Nanobody design against a Flavihumibacter LytR/AlgR family response regulator

The binder covers a largely hydrophobic surface formed by strands near the start of the target sequence, a neighboring loop and a helix. The target is a LytR/AlgR family response regulator transcription factor from Flavihumibacter, possibly just one domain of it.

Target sequence: MKELVFRTAGKWELVLQEEIQYIESCNKLSKVVTVHREYLLSTPLQVLADHLPPDLFIKVHRSFIVSKLHIRGISKGSVLVADKELPISRLGRSELKQKCRMFV

Starting nanobody: QVQLVESGGGSVQAGGSLRLSCAASGKSLSTYDAGWFRQAPGKEREGVAALFYLDGGIYYADSVKGRFTVSLDNAKNTVYLQMNSLKPEDTALYYCAAIRPHPGVAVYTPSDIYWGQGTQVTVSA

The two are predicted to dock like this:
């Protein structure tokens, strides 16, 4: 397993990469949504996109990074990640097609 | 480039004490975040204690506050965990970690994290 360590509110949190479903930009913070809980990071979304493994984490919209492992469906303007439908940009759709087996 | 070797684990009765050591080679820990995680059987690995380089912060998990002390000996390039008043709930595999901190970044990937091999601590009732 590949571990990430988050520093949140002065604590060390260990989060497995495969547990992360998606990451959402929230007022200059990044909300990491996992199968267990959510984490708020002071790291901007684009910085996370540059740091995280690009084969697993895909920035699909200015406000969203998704995990390839948790994609359940892809449509013209959105991606279903776990149970949530997230918007994707035109550039994000191209990147998904490149890195994932695309449907439609 | 940083290698971490833990020692000092073992078996002890409840109420006892152990001191874990984590000797580092390759780079000085004085510019790293350094500390300890643990993993009990059937549980996720959790942070126990840490020294944070950039802001000088010290972290302890609530379950160990007042009983455990993390420290760094720069001359020996070694981070320690002094564990007092041990409880059966402290039984776990303890891992030393060293993390290269970056200003403004609160997430660390495997390329930023160095792990020791783990040392077992067993506390019997």
């Amino acid at each position: 397993m590949k571990e990430l360590v988050f520093r949140t509110a002065g604590k060390w949190e260990l989060v497995l990469q495969e547990e992360i479903q998606y990451i959402e930009s929230c007022n200059k913070l990044s909300k990491v949504v996992t199968v267990h809980r959510e984490y708020l990071l002071s790291t901007p979304l684009q910085v996370l996109a540059d740091h995280l493994p690009p084969d697993l984490f895909i920035k699909v919209h200015r406000s969203f990074i998704v995990s390839k492992l948790h994609i359940r469906g892809i449509s013209k303007g959105s991606v279903l990640v776990a149970d949530k439908e997230l918007p994707i940009s035109r550039l994000g759709r191209s990147e998904l097609k490149q890195k994932c087996r695309m449907f439609v | 480039q940083v290698q971490l070797v833990e020692s000092g684990g073992g078996s002890v009765q409840a109420g006892g004490s152990l001191r874990l050591s984590c000797a580092a080679s390759g780079k000085s820990l004085s510019t790293y975040d350094a500390g300890w995680f643990r993993q009990a059987p059937g549980k996720e690995r959790e942070g126990v204690a840490a020294l944070f380089y950039l802001d000088g912060g010290i972290y302890y998990a609530d379950s160990v506050k007042g009983r455990f002390t993390v420290s760094l000996d720069n001359a020996k390039n070694t981070v320690y965990l002094q564990m007092n008043s041990l409880k059966p709930e402290d039984t776990a595999l303890y891992y030393c970690a060293a993390i290269r901190p970056h200003p403004g970044v609160a997430v660390y990937t495997p390329s930023d994290i160095y792990w020791g091999q783990g040392t077992q601590v067993t506390v019997s009732a």

Numbering runs sequentially along each chain, with no antibody scheme. All structures and outcomes here are computed, so each statement about binding is a prediction from a modeled interface and not a measurement.

At the start, the binder's CDR3 pairs with the target's backbone at V5 and R7, while framework and CDR residues gather around target W12. Each candidate makes one or more swaps in the template, meaning the best design up to that point, and is compared with it.

1. A97Y+Y108F. Binder A97 rests against target W12, and Y108, also in CDR3, lies on target V5 and shares a backbone hydrogen bond with it. Predicted affinity falls sharply, and the template stays. The complex cannot be modeled reliably, so the new contacts are unknown. Tyrosine may be too large for the space beside W12, but its effect cannot be separated from the loss of the hydroxyl at 108.

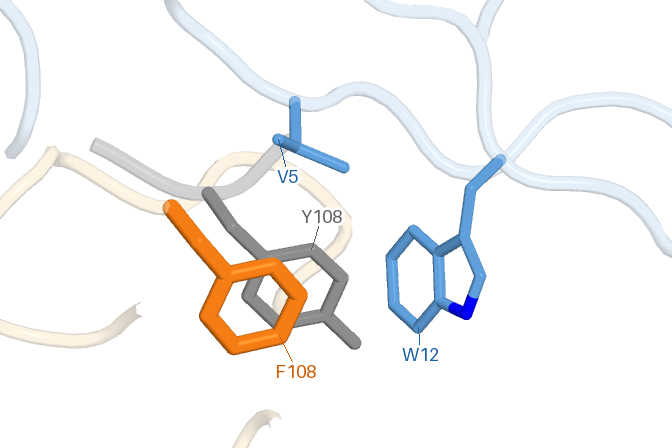
Y108F near target V5 and W12, with the old side chain in gray, the new one in orange and target residues in blue. Here and below, any dashes link polar atoms that lie close in one sampled model; a bond that most other predictions lack is treated as absent in the text.

2. Y59Q+Y108K. In CDR2, Y59 contacts target K11 and W12, while Y108 covers target V5. This candidate is expected to be a weaker binder and is set aside. Q59 meets target G10 and K11, and binder A106 picks up target L41. K108 keeps the backbone bond but no longer covers V5, a loss of hydrophobic contact that may explain part of the decline.

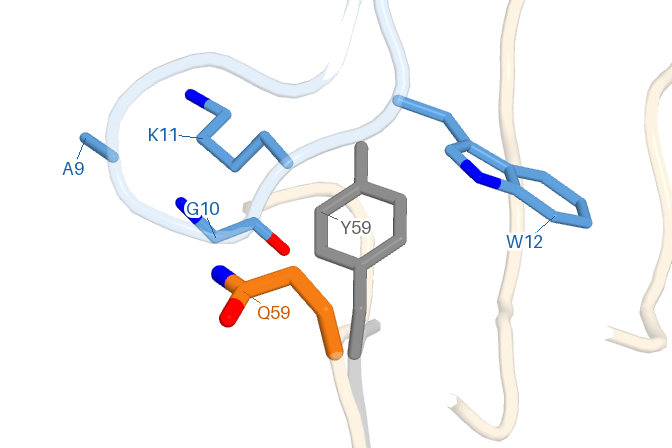
Y59Q with target A9, G10, K11 and W12.

3. G35L+G104Y. G35 in CDR1 only grazes target W12, and G104 in CDR3 only grazes target T43. The pair is computed to be unfavorable and is dropped. No dependable binding arrangement emerges. Both swaps put bulk where there was no side chain, so crowding or backbone strain at either site is plausible.

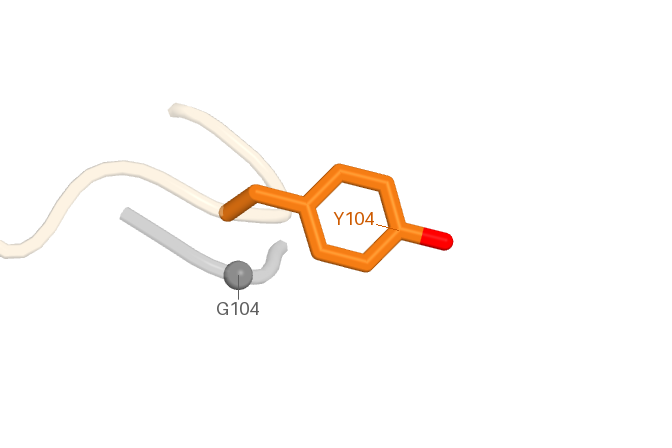
G104Y, with no target residue near enough to be drawn.

4. Y59I+Y108W. Y59 touches target K11 and W12, and Y108 sits over target V5. Predicted affinity is essentially unchanged, so the template is kept. I59 retains both neighbors and adds target G10. W108 preserves the backbone bond and side-chain contact with V5 and also reaches target R7. A larger ring seems tolerable here, although the two swaps could be offsetting each other.

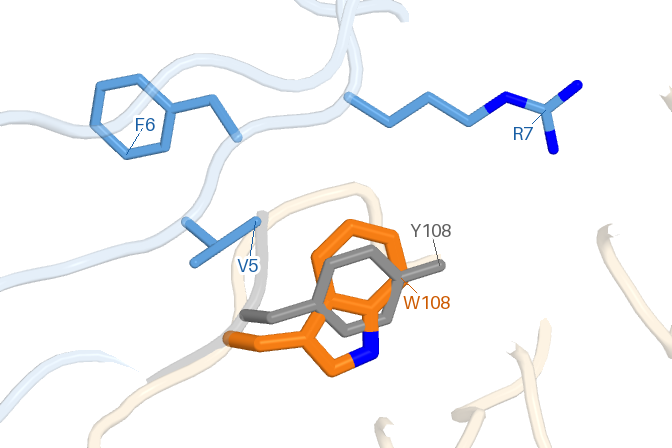
Y108W beside target V5, F6 and R7.

5. G35Y. The binder's glycine lies at the edge of contact with target W12. With this single swap the design is predicted to bind worse, and glycine stays. Its placement on the target is uncertain. A likely reading is that the lack of a side chain at 35 leaves room for the tryptophan, and a tyrosine ring competes for that space.

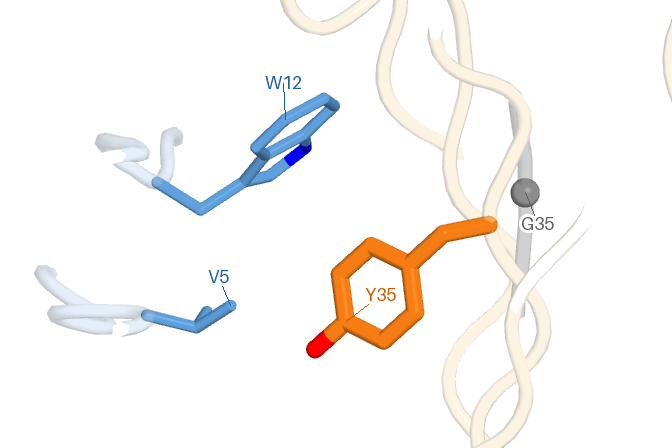
G35Y with target V5 and W12.

6. G35V+P110V. G35 is marginally in touch with target W12, and P110 in CDR3 leans on target K2. The candidate is expected to be a much weaker binder and is discarded. The model settles on no trustworthy complex. Branched valine could crowd W12, and removing proline could loosen CDR3, but neither effect is isolated.

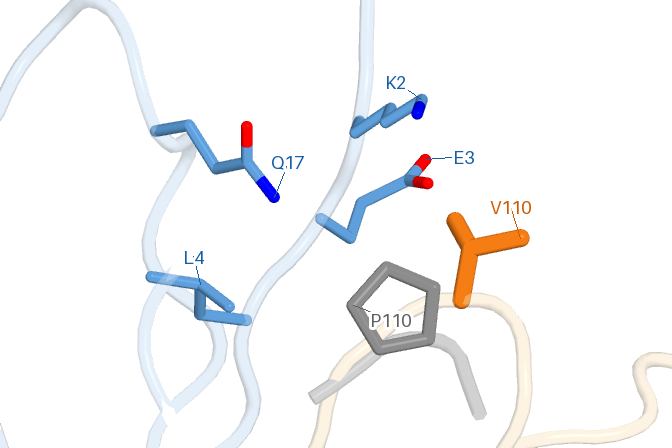
P110V near target K2, E3, L4 and Q17.

7. A106P+Y108I. The backbone of binder A106 hydrogen bonds to target R7 and T43, and Y108 pairs with and covers target V5. Predicted affinity falls, leaving the template in place. The resulting interface is too uncertain to read. Proline has no backbone NH to donate, which could cost the bond to T43, and isoleucine may cover V5 less well than a ring.

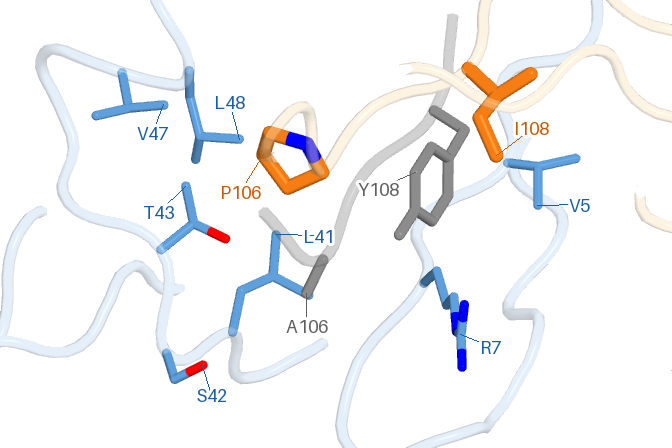
A106P+Y108I among target V5, R7, L41, S42, T43, V47 and L48.

8. D33S+V107L. D33 in CDR1 just brushes target W12, whereas V107 in CDR3 nestles among target L4, F6 and L48. These swaps are computed to be unfavorable together and are not kept. With no reliable model of the complex, the cause stays open. Leucine may fit poorly where the shorter valine sits, or D33 may matter more than its light contact suggests.

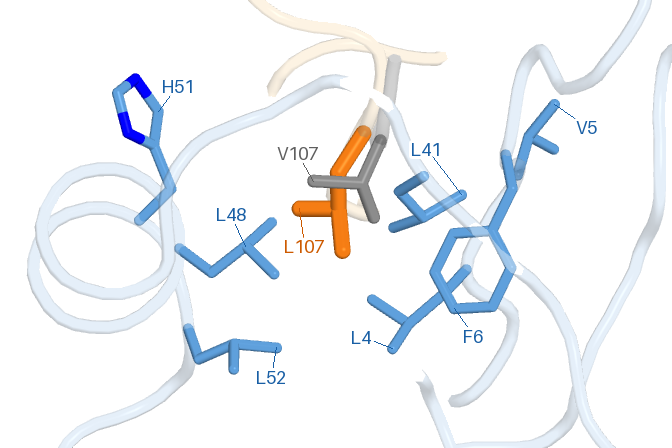
V107L with target L4, F6, L41, L48, H51 and L52.

9. V105I+T109V. Within CDR3, V105 touches target H51 and T109 touches target L4. Predicted affinity rises, and this candidate becomes the template. I105 now spans target V47 and H51, V109 contacts target L4, H51 and L52, and the backbone of binder V107 gains a hydrogen bond to H51. One swap adds a carbon and the other trades a hydroxyl for a methyl, so together they probably cover the helix's hydrophobic face more fully.

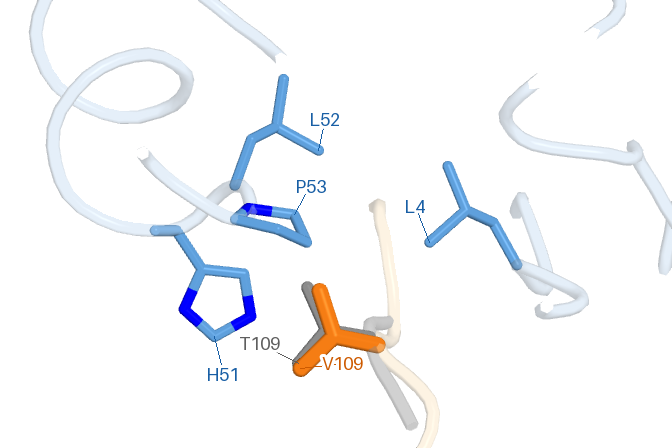
T109V beside target L4, H51, L52 and P53.

10. Y59N+A106D. In the new template, Y59 lies against target G10 and K11, while A106 touches target R7 and bonds through its backbone to R7 and T43. The candidate is predicted to bind far better, and both swaps are carried forward. N59 has the same neighbors as the tyrosine. D106 keeps the backbone bonds, adds contact with target L41 and S42, and hydrogen bonds to both the side chains and the backbone of target S42 and T43. A short carboxylate suits this cluster of hydroxyl and NH donors. That network is the likelier source of the gain, though neither swap is tested alone.

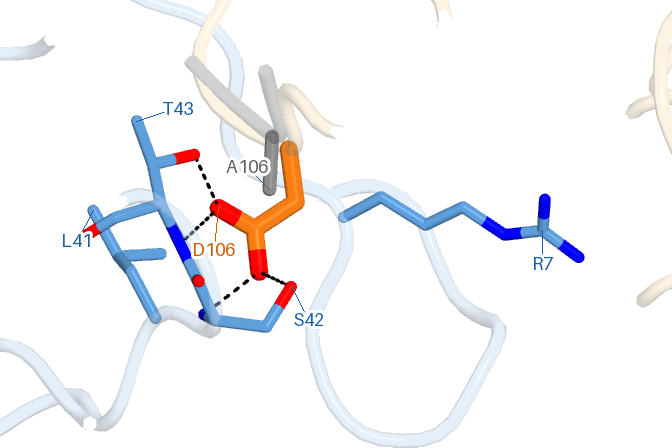
A106D with target R7, L41, S42 and T43.

11. G35N+D106P. G35 skims target W12, and D106 holds the polar network at target S42 and T43. The combination is computed to be strongly unfavorable and is rejected. P106 keeps the backbone bond to target R7 and touches R7, L41 and T43, but the hydrogen bonds to S42 and T43 vanish. N35 still only skims W12, while binder N59 loses target K11 and A97 loses W12. The missing network probably accounts for much of the drop, with a possible contribution from the asparagine.

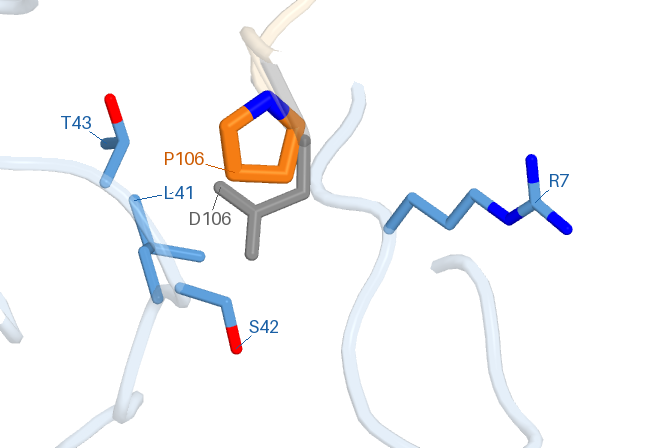
D106P with target R7, L41, S42 and T43.

12. A34L+G35P. Both CDR1 residues have only glancing contact with target W12. Predicted affinity falls steeply, so the template stands. L34 finds no stable partner on the target. P35 presses against W12, binder D33 gains W12 and a salt bridge with target R7, and G104 bonds to target T43. However, binder A50 and A97 lose W12, and F37 loses target V5. The swaps appear to disturb how the tryptophan is seated, at a cost the new contacts do not repay.

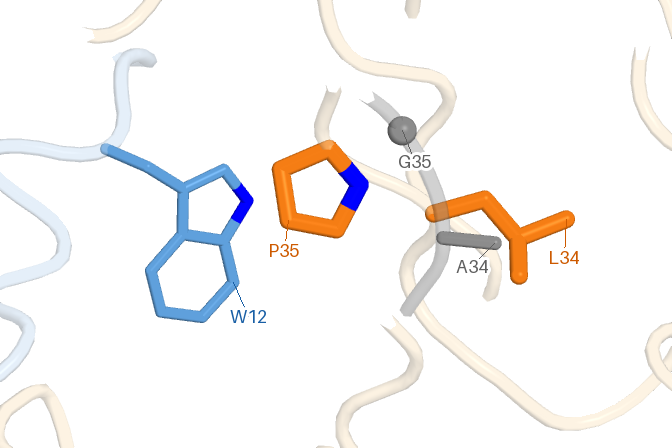
A34L+G35P with target W12.

13. I99L. This CDR3 isoleucine contacts target V5 and W12. The leucine version is expected to be a stronger binder and takes over as the template. L99 touches the same residues, while binder V107 gains target L41 and A97 loses W12. The contacts do not clearly explain the gain, though moving the branch point away from the backbone may give an easier hydrophobic fit.

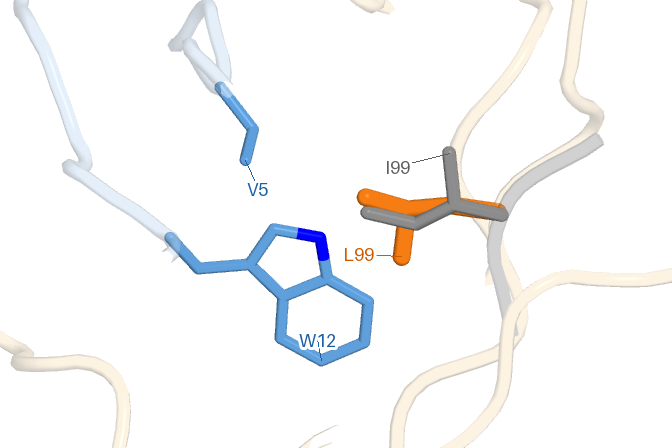
I99L with target V5 and W12.

14. P110T. P110 now rests on target M1. The swap is computed to be about neutral and is not adopted. T110 gives up that contact for a hydrogen bond to the backbone of target E3, apparently an even trade at the rim of the interface.

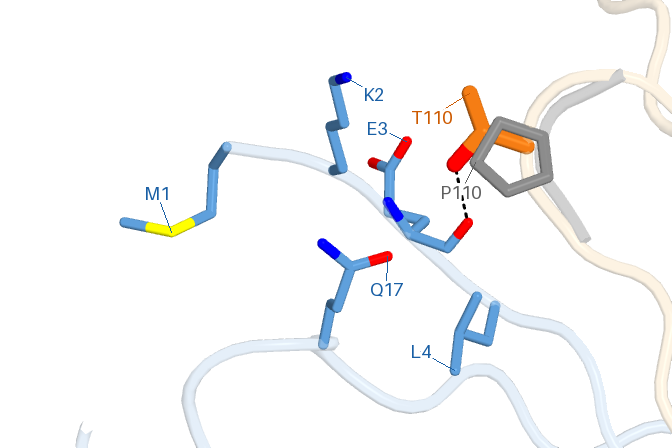
P110T near target M1, K2, E3, L4 and Q17.

15. G35S+L99S. G35 has faint contact with target W12, and L99 bridges target V5 and W12. The design is predicted to bind worse, and neither swap is retained. S35 meets W12, but S99 leaves V5 and hardly reaches W12. Binder N59 and G104 gain hydrogen bonds to target G10 and T43, respectively, while target K11 loses its contact with N59 and its salt bridge with binder D62. Small, polar serine probably leaves a hydrophobic gap at 99, although the swap at 35 may share the cost.

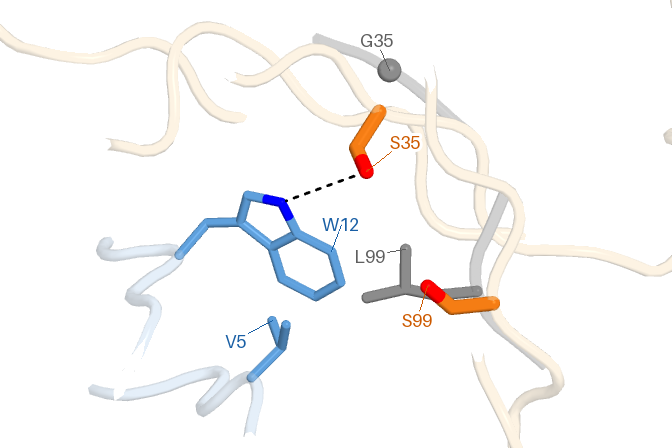
G35S+L99S with target V5 and W12.

16. G104S. The CDR3 glycine lies barely within reach of target T43. Predicted affinity holds about level, and the template remains. S104 is just as peripheral, which suggests that a small side chain fits here but has little to engage.

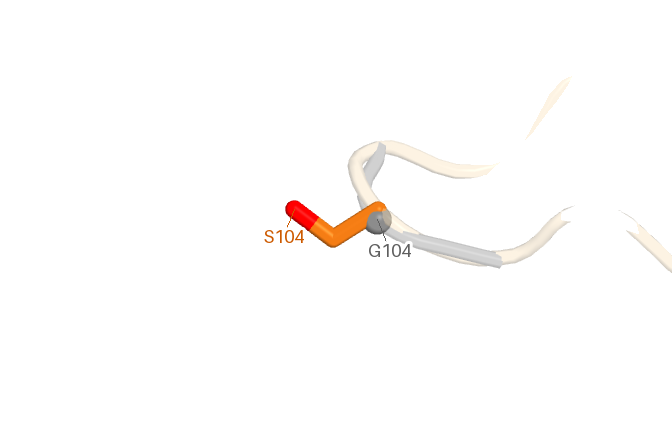
G104S, with no target residue close enough to be shown.

The best design overall is candidate 13, which carries Y59N+I99L+V105I+A106D+T109V. It is predicted to bind far better than the starting nanobody, and its interface is modeled with confidence.

Final sequence: QVQLVESGGGSVQAGGSLRLSCAASGKSLSTYDAGWFRQAPGKEREGVAALFYLDGGINYADSVKGRFTVSLDNAKNTVYLQMNSLKPEDTALYYCAALRPHPGIDVYVPSDIYWGQGTQVTVSA

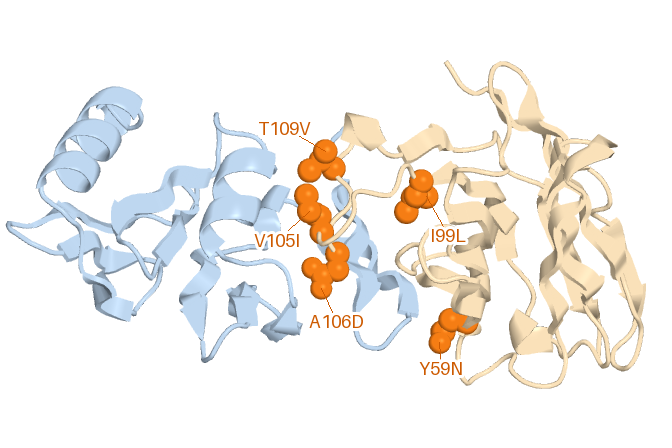
The whole final complex, with the target in pale blue, the binder in pale orange and side chains that differ from the start as orange spheres.

The predictions favor a CDR3 that pairs with the target's backbone at V5 and R7 through binder positions 108 and 106. Aspartate at 106 supplies acceptors for target S42 and T43. Around it, the preferred side chains are aliphatic: isoleucine at 105 against target V47 and H51, valine at 107 against F6, L41 and L48, and valine at 109 against L4, H51 and L52. An aromatic ring at 108 covers target V5. Support for these choices comes from paired swaps, so individual contributions remain uncertain.

Target W12 appears to want a hydrophobic cradle, provided by binder F37, A50, F52 and L99, with leucine favored over isoleucine at 99 in a direct comparison. Binder W115 and R45 cover target L14, and D55 and D62 form salt bridges with target R7 and K11. Position 59 does not seem to need a ring, and positions 104 and 110 accept serine and threonine, respectively, without predicted benefit.

The predictions most consistently favor keeping glycine at 35: every candidate replacing it fares worse, though only tyrosine is tested alone. On evidence from paired swaps, they also argue against proline at 106, bulk at 34 or 97, serine at 99, leucine at 107 and nonaromatic residues at 108.